Side-chain swaps in a nanobody against a Fluviicola protein

The target is the Type I restriction enzyme R protein N-terminal domain-containing protein from Fluviicola.

Target sequence: MEPLNLPPVKLTLSRKGGQVVVWCVIRRKHLLLTPEEWVRQHTIHFLINERQVAIGRINSEHLVQINGQARRCDIVVFSEFGKPALIVECKATSIPIDEKTFLQTSNYVQQLQAPYFWMTNGLQHVMMDCRNPGVYLDELPVIL

Starting nanobody sequence: EVQLVESGGGLVQAGGSLRLSCVASGITISGSQMAWYRQPPGNERDWVATINKYGTYYADSVKGRFTVSRDNAKNTLYLQMNSLEPEDTATYYCWDIRHKIWGQGTLVTVSS

Structure prediction before any mutation:
């Protein structure tokens, strides 16, 4: 299997009912290991291991209301002061990241007033400083 | 203009070796994720090997026989292919994931 463009990590895998499941340290339960979940778990461990984000600052499947519509954020990282600091949207590796999809999603992120947005399919990564629209980042900064 | 150019393909007997090169221009490949794919006659492209800043990775069918590497000074990706088998016959392509570009390919034919 082709590797992700993320640090390798030993995920905790097991079988339930003939399906592979992965332990999620954020949600504290086993999740079905889909291609998108594979990417999501790698991004979670990147935040923990490579950006030293405490587990308690990371929420997965965070629901918000925007203009009366419920929207699900894949990953939200909260600042040390409890405000959204980073929104991450994960896709399966087979789903290309294009500018149109990125910009449509960034509109939600701006309404949440998080300073950073990261969209990834595990191979390609697009990161933006949302306080300076049009400013794309080469690397994810330290999330305070 | 970003371009990838493969070379080093040819006819070789089973058990032989070849080294493929992929010269990049218009971009720097240091630290980027680069891959080799191959397309056997009449088939789809298959992943062969990847190099990124975390290491090197290989498809099971080539592990232990093929080695991917790069030379940053020459801006060149390599694929060293040893113990070649007829099933390795294919057009070999390099792929740059950041710029989403393919090279033109280089044909490798392995005769029995």
């Amino acid at each position: 299997m082709e590797p992700l463009n993320l640090p390798p990590v030993k995920l905790t895998l097991s079988r339930k009912g003939g399906q592979v499941v992965v332990w999620c340290v954020i949600r504290r339960k086993h999740l079905l290991l889909t291609p998108e979940e594979w990417v999501r778990q790698h991004t979670i461990h990147f935040l923990i291991n490579e950006r030293q984000v405490a587990i308690g600052r990371i929420n997965s499947e965070h629901l918000v209301q925007i203009n009366g519509q419920a929207r699900r954020c894949d990953i939200v990282v909260f600042s040390e002061f409890g405000k959204p600091a980073l929104i991450v949207e994960c896709k399966a590796t087979s789903i290309p990241i294009d500018e149109k999809t990125f910009l449509q999603t960034s509109n939600y992120v701006q309404q949440l007033q998080a300073p950073y947005f990261w969209m990834t399919n595990g191979l390609q990564h697009v990161m933006m400083d949302c306080r300076n629209p049009g400013v794309y980042l080469d690397e994810l900064p330290v999330i305070l | 203009e970003v371009q990838l150019v493969e070379s080093g393909g040819g006819l070789v007997q089973a058990g032989g070796s070849l080294r493929l090169s992929c010269v990049a221009s218009g971009i720097t490949i240091s630290g980027s994720q680069m891959a080799w794919y191959r397309q056997p006659p009449g088939n789809e492209r298959d992943w062969v090997a990847t190099i990124n800043k975390y290491g090197t990775y290989y498809a099971d069918s080539v592990k232990g026989r093929f080695t991917v590497s790069r030379d940053n000074a020459k801006n060149t990706l390599y694929l060293q292919m040893n113990s070649l088998e007829p099933e390795d016959t294919a057009t070999y392509y390099c792929w740059d994931i950041r710029h989403k570009i393919w090279g033109q390919g280089t044909l490798v034919t392995v005769s029995s």

Every structure and outcome here comes from a structure prediction model, and no binding has been measured.

The first step tries K100T in CDR3 of the nanobody (numbered sequentially along each chain). The lysine donates a hydrogen bond to the backbone of target I97 and lies against target Q124. With threonine the design ranks far worse, so the starting sequence remains the template, the best design so far and the basis for the next swap. The variant has no reliable placement on the target. Threonine is probably too short to reach the backbone that lysine meets with its long, flexible side chain.

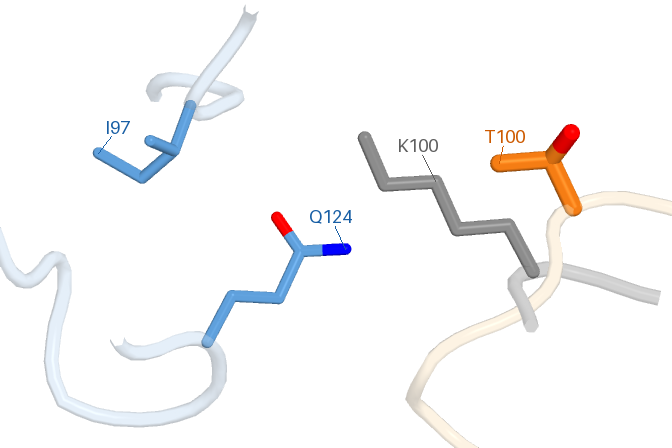
K100T is overlaid on the template's pose near target I97 and Q124, with the old side chain gray, the new one orange and target residues blue. Throughout, dashed lines are the polar contacts of just the one model drawn; the text follows the consensus of the predictions, so the two can differ.

Next comes N52L in CDR2, where the asparagine only grazes target L4 and N5. The swap is predicted to impair binding severely and is dropped. No dependable arrangement of the two proteins emerges. Such light contacts do not explain so large a loss, though leucine cannot form the side-chain hydrogen bonds that asparagine could offer to the target or to its own loop.

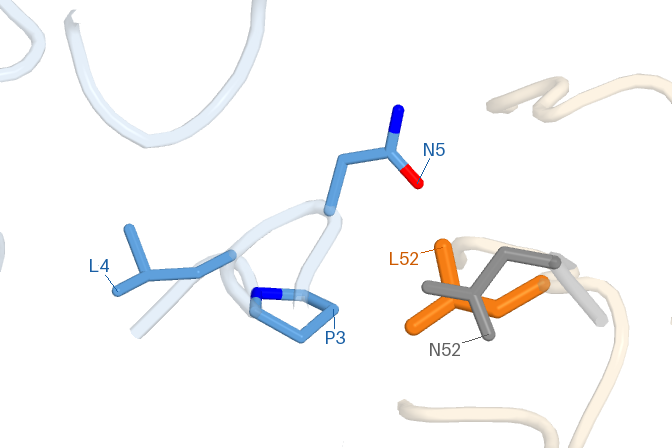
N52L is laid onto the template's pose beside target P3, L4 and N5.

The swap I97T changes the nanobody's own I97, a CDR3 residue that rests against target L123. It ranks better, and T97 becomes part of the template. The threonine still meets L123. Both side chains branch at the beta carbon, so threonine may preserve the useful shape while putting a smaller, more polar group next to the target loop.

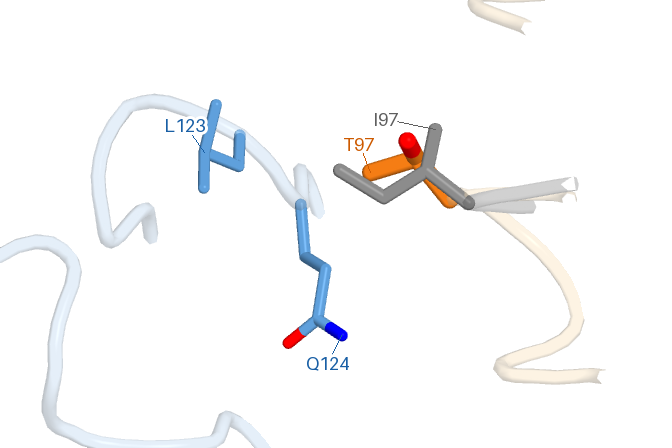
The nanobody's I97T swap is shown with target L123 and Q124.

In CDR1, Q33N shortens a glutamine that, in the current template, hydrogen-bonds to the backbone of target P3 and touches target N5. This is predicted to strengthen binding, and N33 is carried forward with T97. The asparagine keeps the N5 contact without the hydrogen bond, and nanobody Y54 now also reaches N5. A shorter side chain may let this stretch of the target settle more closely against CDR2, which could outweigh a lost hydrogen bond.

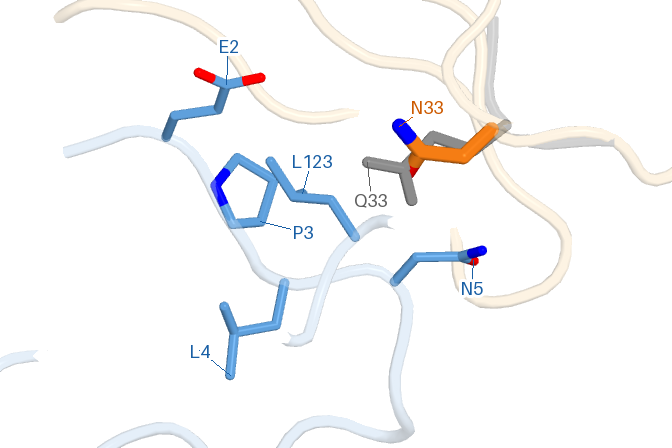
Q33N appears among target E2, P3, L4, N5 and L123.

With T97G, the nanobody gives up the CDR3 side chain that sits against target L123. The design ranks far below the template, which keeps its threonine. The model cannot place this variant with confidence. Glycine leaves nothing to cover the leucine and allows the loop more freedom, and either effect could account for the loss.

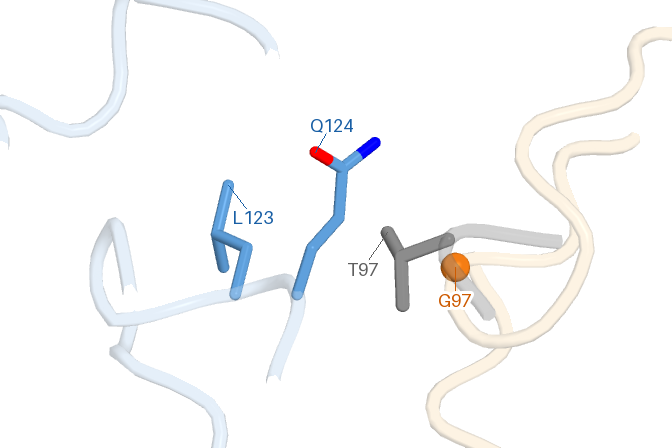
T97G is superimposed on the template's pose next to target L123 and Q124.

The following step, K100M, replaces the CDR3 lysine that bonds to the backbone of target I97 and leans on target Q124. Predicted binding weakens sharply, so lysine stays. There is no trustworthy complex to inspect. Methionine is nearly as long as lysine but lacks its charged amino group. Taken with K100T, this suggests that the position needs both reach and a hydrogen-bond donor at the tip, and perhaps the positive charge as well.

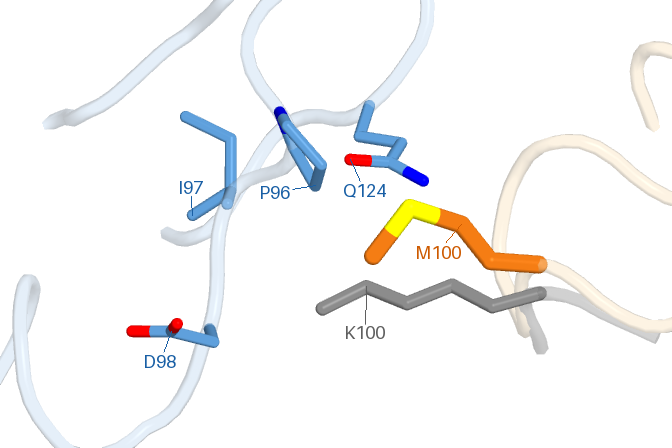
K100M is set on the template's pose with target P96, I97, D98 and Q124.

Y54H alters the CDR2 tyrosine that lies along target N5, L6, P7 and P8. It ranks much worse and is set aside. The variant's position on the target is uncertain. Proline rings often stack well on aromatic faces, and histidine's smaller, more polar ring probably covers this proline-rich stretch less well than tyrosine does.

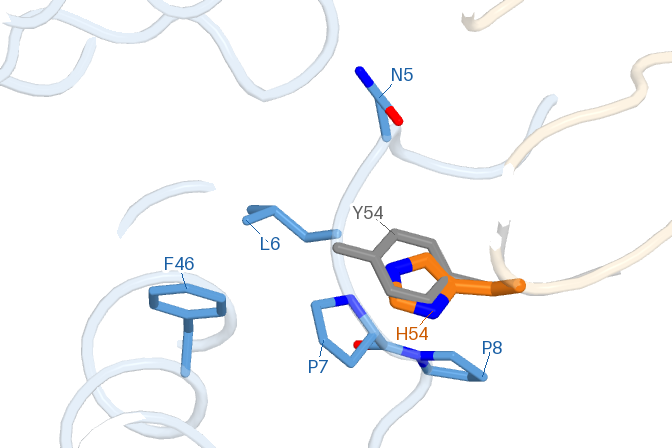
Y54H is overlaid on the template's pose beside target N5, L6, P7, P8 and F46.

Also in CDR2, T50S removes a methyl group from the threonine that contacts target P3. The swap is predicted to weaken binding greatly, and the template is unchanged. No well-defined complex is found. Since serine retains the hydroxyl, the methyl is the likely contributor, either by fitting against the proline or by supporting neighbouring nanobody side chains.

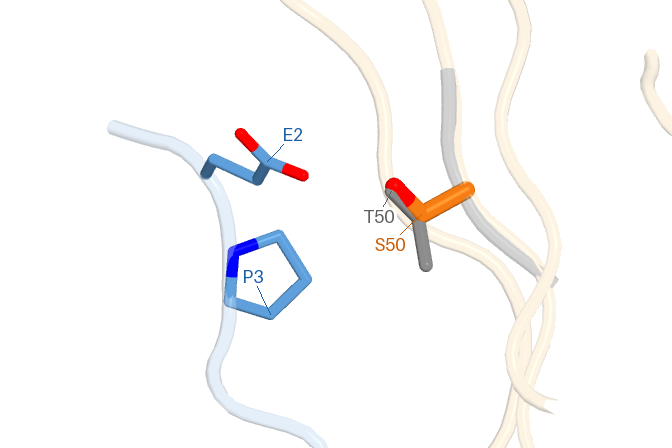
T50S is shown in the template's pose with target E2 and P3.

Target P3 also touches the CDR2 tyrosine changed in the next swap, Y57S. This design ranks far worse and is not kept. It yields no convincing binding geometry. Serine offers a hydroxyl but no ring, which presumably leaves one side of the proline uncovered.

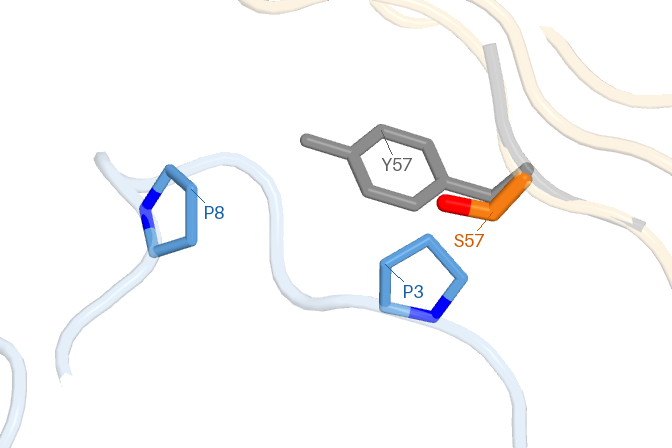
Y57S is laid over the template's pose near target P3 and P8.

Y57V puts a hydrophobic, branched residue in place of that same tyrosine against target P3. It is predicted to impair binding heavily, so Y57 remains. Again the nanobody cannot be positioned reliably. With both a small polar and a small nonpolar residue faring badly, the size and flat face of the ring seem to matter more than hydrophobicity alone.

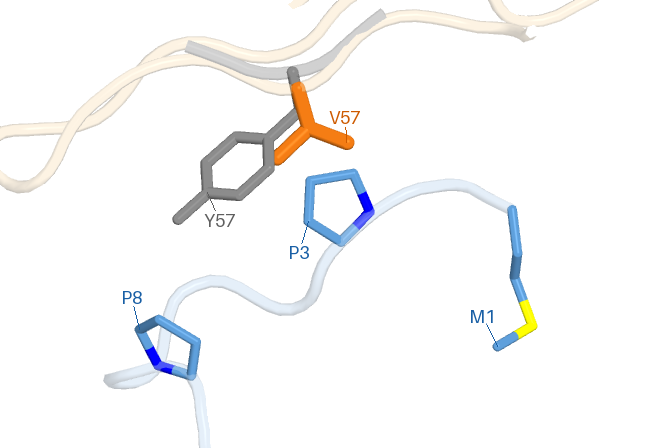
Y57V is placed on the template's pose alongside target M1, P3 and P8.

The step Y54E brings an acidic side chain to the CDR2 site where tyrosine spans target N5 through P8. The result ranks far worse than the template and is discarded. Its contacts are too uncertain to read. These target residues offer no positive charge to pair with glutamate, so the swap probably trades a broad packing surface for a group that prefers water.

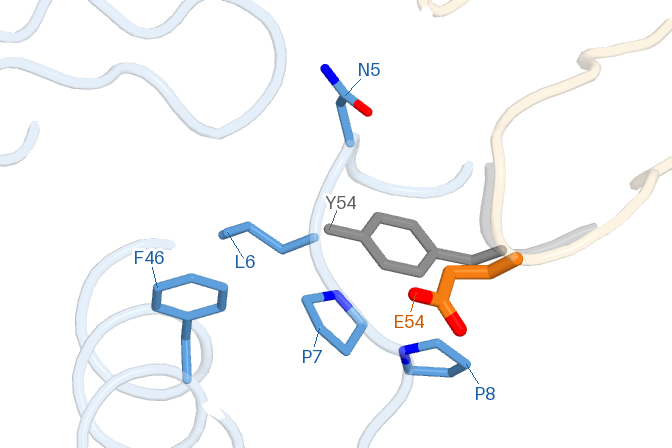
Y54E is drawn on the template's pose with target N5, L6, P7, P8 and F46.

Back in CDR1, N33T exchanges the asparagine that meets target N5. Binding is predicted to be much weaker, and the template retains N33. The model finds no dependable fit. Threonine is similar in size and also polar, but it branches close to the backbone and lacks a flat amide, so its shape may be the problem.

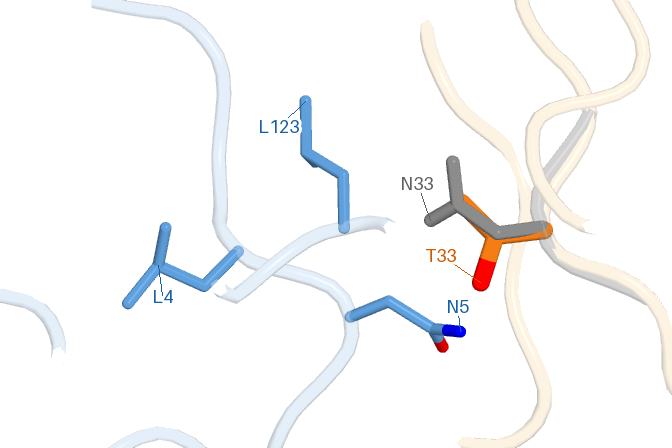
N33T is superimposed on the template's pose near target L4, N5 and L123.

Y54D places aspartate where the CDR2 tyrosine covers target N5, L6, P7 and P8. It ranks far worse, and the tyrosine stays. No reliable complex results. Aspartate has glutamate's charge with less reach, and it likely shares the same difficulty in covering a mostly nonpolar stretch.

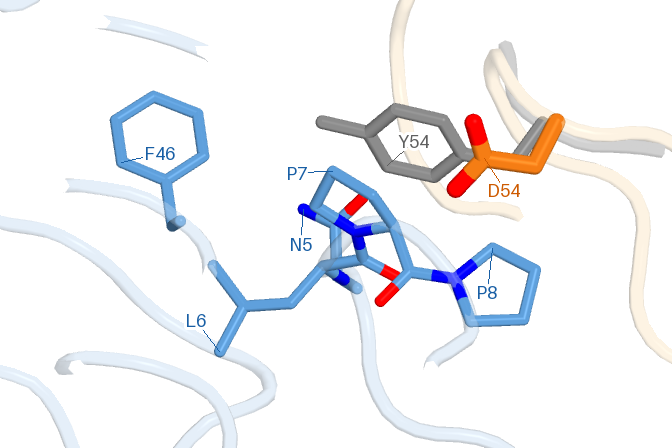
Y54D is overlaid on the template's pose by target N5, L6, P7, P8 and F46.

With Y54I, an aliphatic side chain replaces the ring lying on target N5 through P8. This swap is predicted to weaken binding severely and is left behind. The placement of the nanobody is again unresolved. Isoleucine is uncharged and hydrophobic, so added polarity cannot explain all the losses here. Histidine, glutamate, aspartate and isoleucine all lack tyrosine's large ring and its hydroxyl, and the ring is the likelier need on this surface.

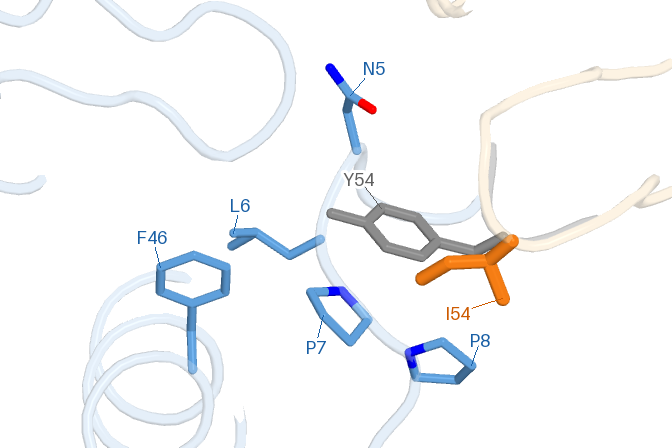
Y54I is set on the template's pose against target N5, L6, P7, P8 and F46.

N33H introduces a ring at the CDR1 position where asparagine touches target N5. It is predicted to improve binding, and H33 joins T97 in the template. The histidine holds on to N5 and also reaches target L123, linking the target's N-terminal segment with a loop far away in sequence. Asparagine and histidine both carry a flat polar group one carbon out from the backbone. That geometry may suit the site better than the longer glutamine or the branched threonine, with histidine adding surface.

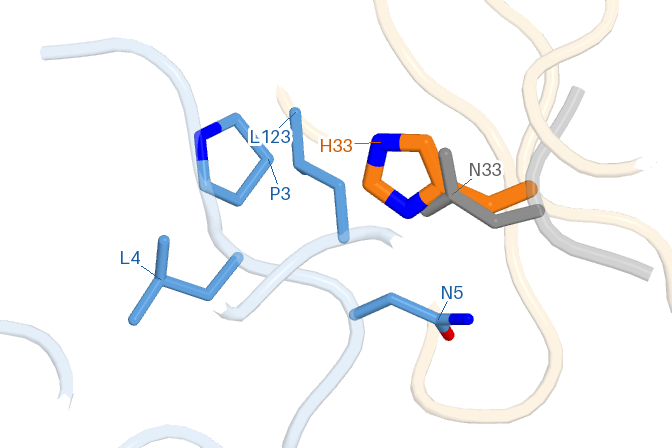
N33H is shown with target P3, L4, N5 and L123.

The swap R98N changes a CDR3 arginine that has no consistent contact with the target. The design ranks about the same, so the template keeps R98. The asparagine does form a hydrogen bond to target N5. One possible reason it brings no gain is that exposed polar groups already bond to water, and exchanging those partners for each other yields little.

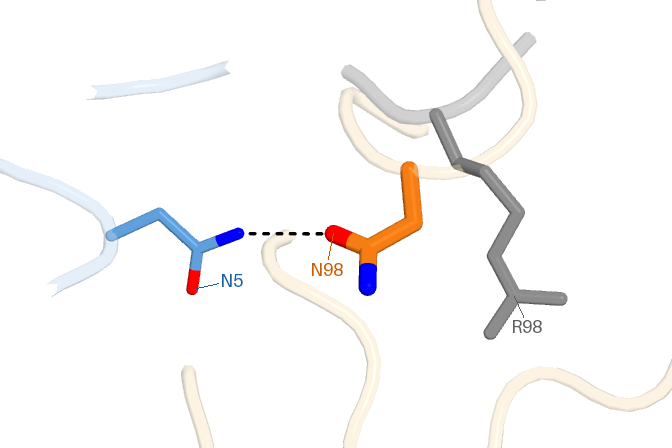
R98N appears next to target N5.

T97G is now tried on the template containing H33, where the CDR3 threonine rests on target L123 and uses its backbone to hydrogen-bond with target Q124. It ranks worse, though by less than the same swap did earlier, and is not adopted. The glycine only brushes L123 and Q124, and nanobody K100 loses its hydrogen bond to the backbone of target I97. That loss a few residues away suggests that threonine helps hold CDR3 in shape as well as making its own contacts. H33's contact with L123 may be what softens the effect this time.

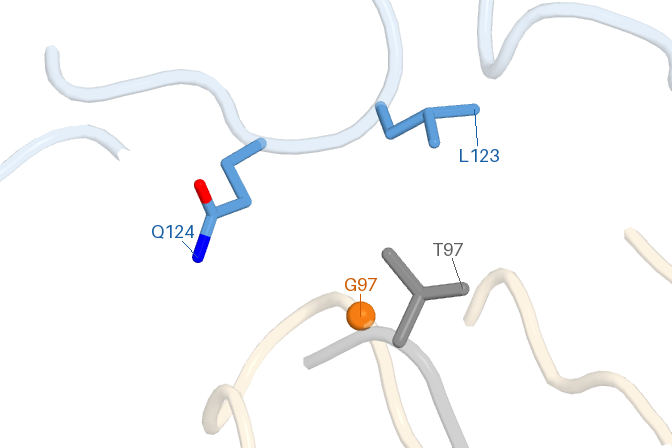
T97G is shown beside target L123 and Q124.

The best design overall carries Q33H/I97T. It ranks far better than the starting nanobody, and its interface is predicted with moderate confidence.

Final nanobody sequence: EVQLVESGGGLVQAGGSLRLSCVASGITISGSHMAWYRQPPGNERDWVATINKYGTYYADSVKGRFTVSRDNAKNTLYLQMNSLEPEDTATYYCWDTRHKIWGQGTLVTVSS

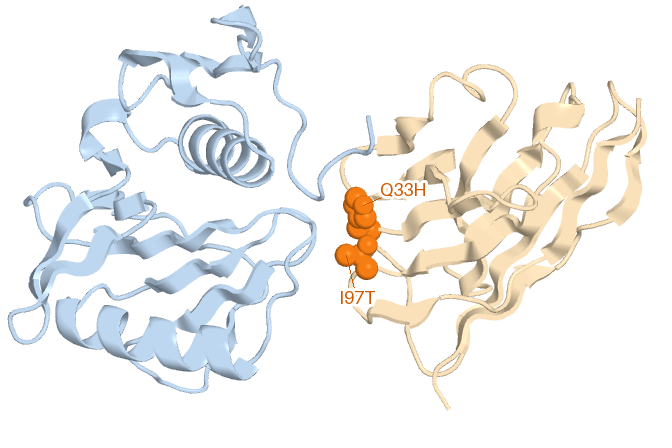
The whole final complex is shown with the target pale blue, the nanobody pale orange and the side chains changed by Q33H/I97T as orange spheres.

The predictions favor a binder that lines the target's N-terminal segment, M1 through P8, with aromatic and closely fitting side chains. In the nanobody, Y54 covers target N5 through P8, while Y57 and T50 meet target P3. Nanobody N52 hydrogen-bonds to the backbone of target L4 in the final model, which may explain why a polar amide is preferred to leucine there. The framework also takes part, with W47 against target M1, E2 and P3 and Y37 bonded to target E2, although no swap tests either position.

At the neighbouring target loops, the predictions favor a flat polar side chain at nanobody position 33, best of all histidine, which touches both target N5 and L123. They also favor a small branched threonine at nanobody position 97, against target L123 and Q124, and a lysine at position 100 that can donate a hydrogen bond to the backbone of target I97. The changes to avoid, on this computed evidence, are smaller or acidic replacements for the nanobody's tyrosines at 54 and 57, serine at 50, leucine at 52, threonine at 33, glycine at 97 and loss of the long, amine-tipped side chain at 100.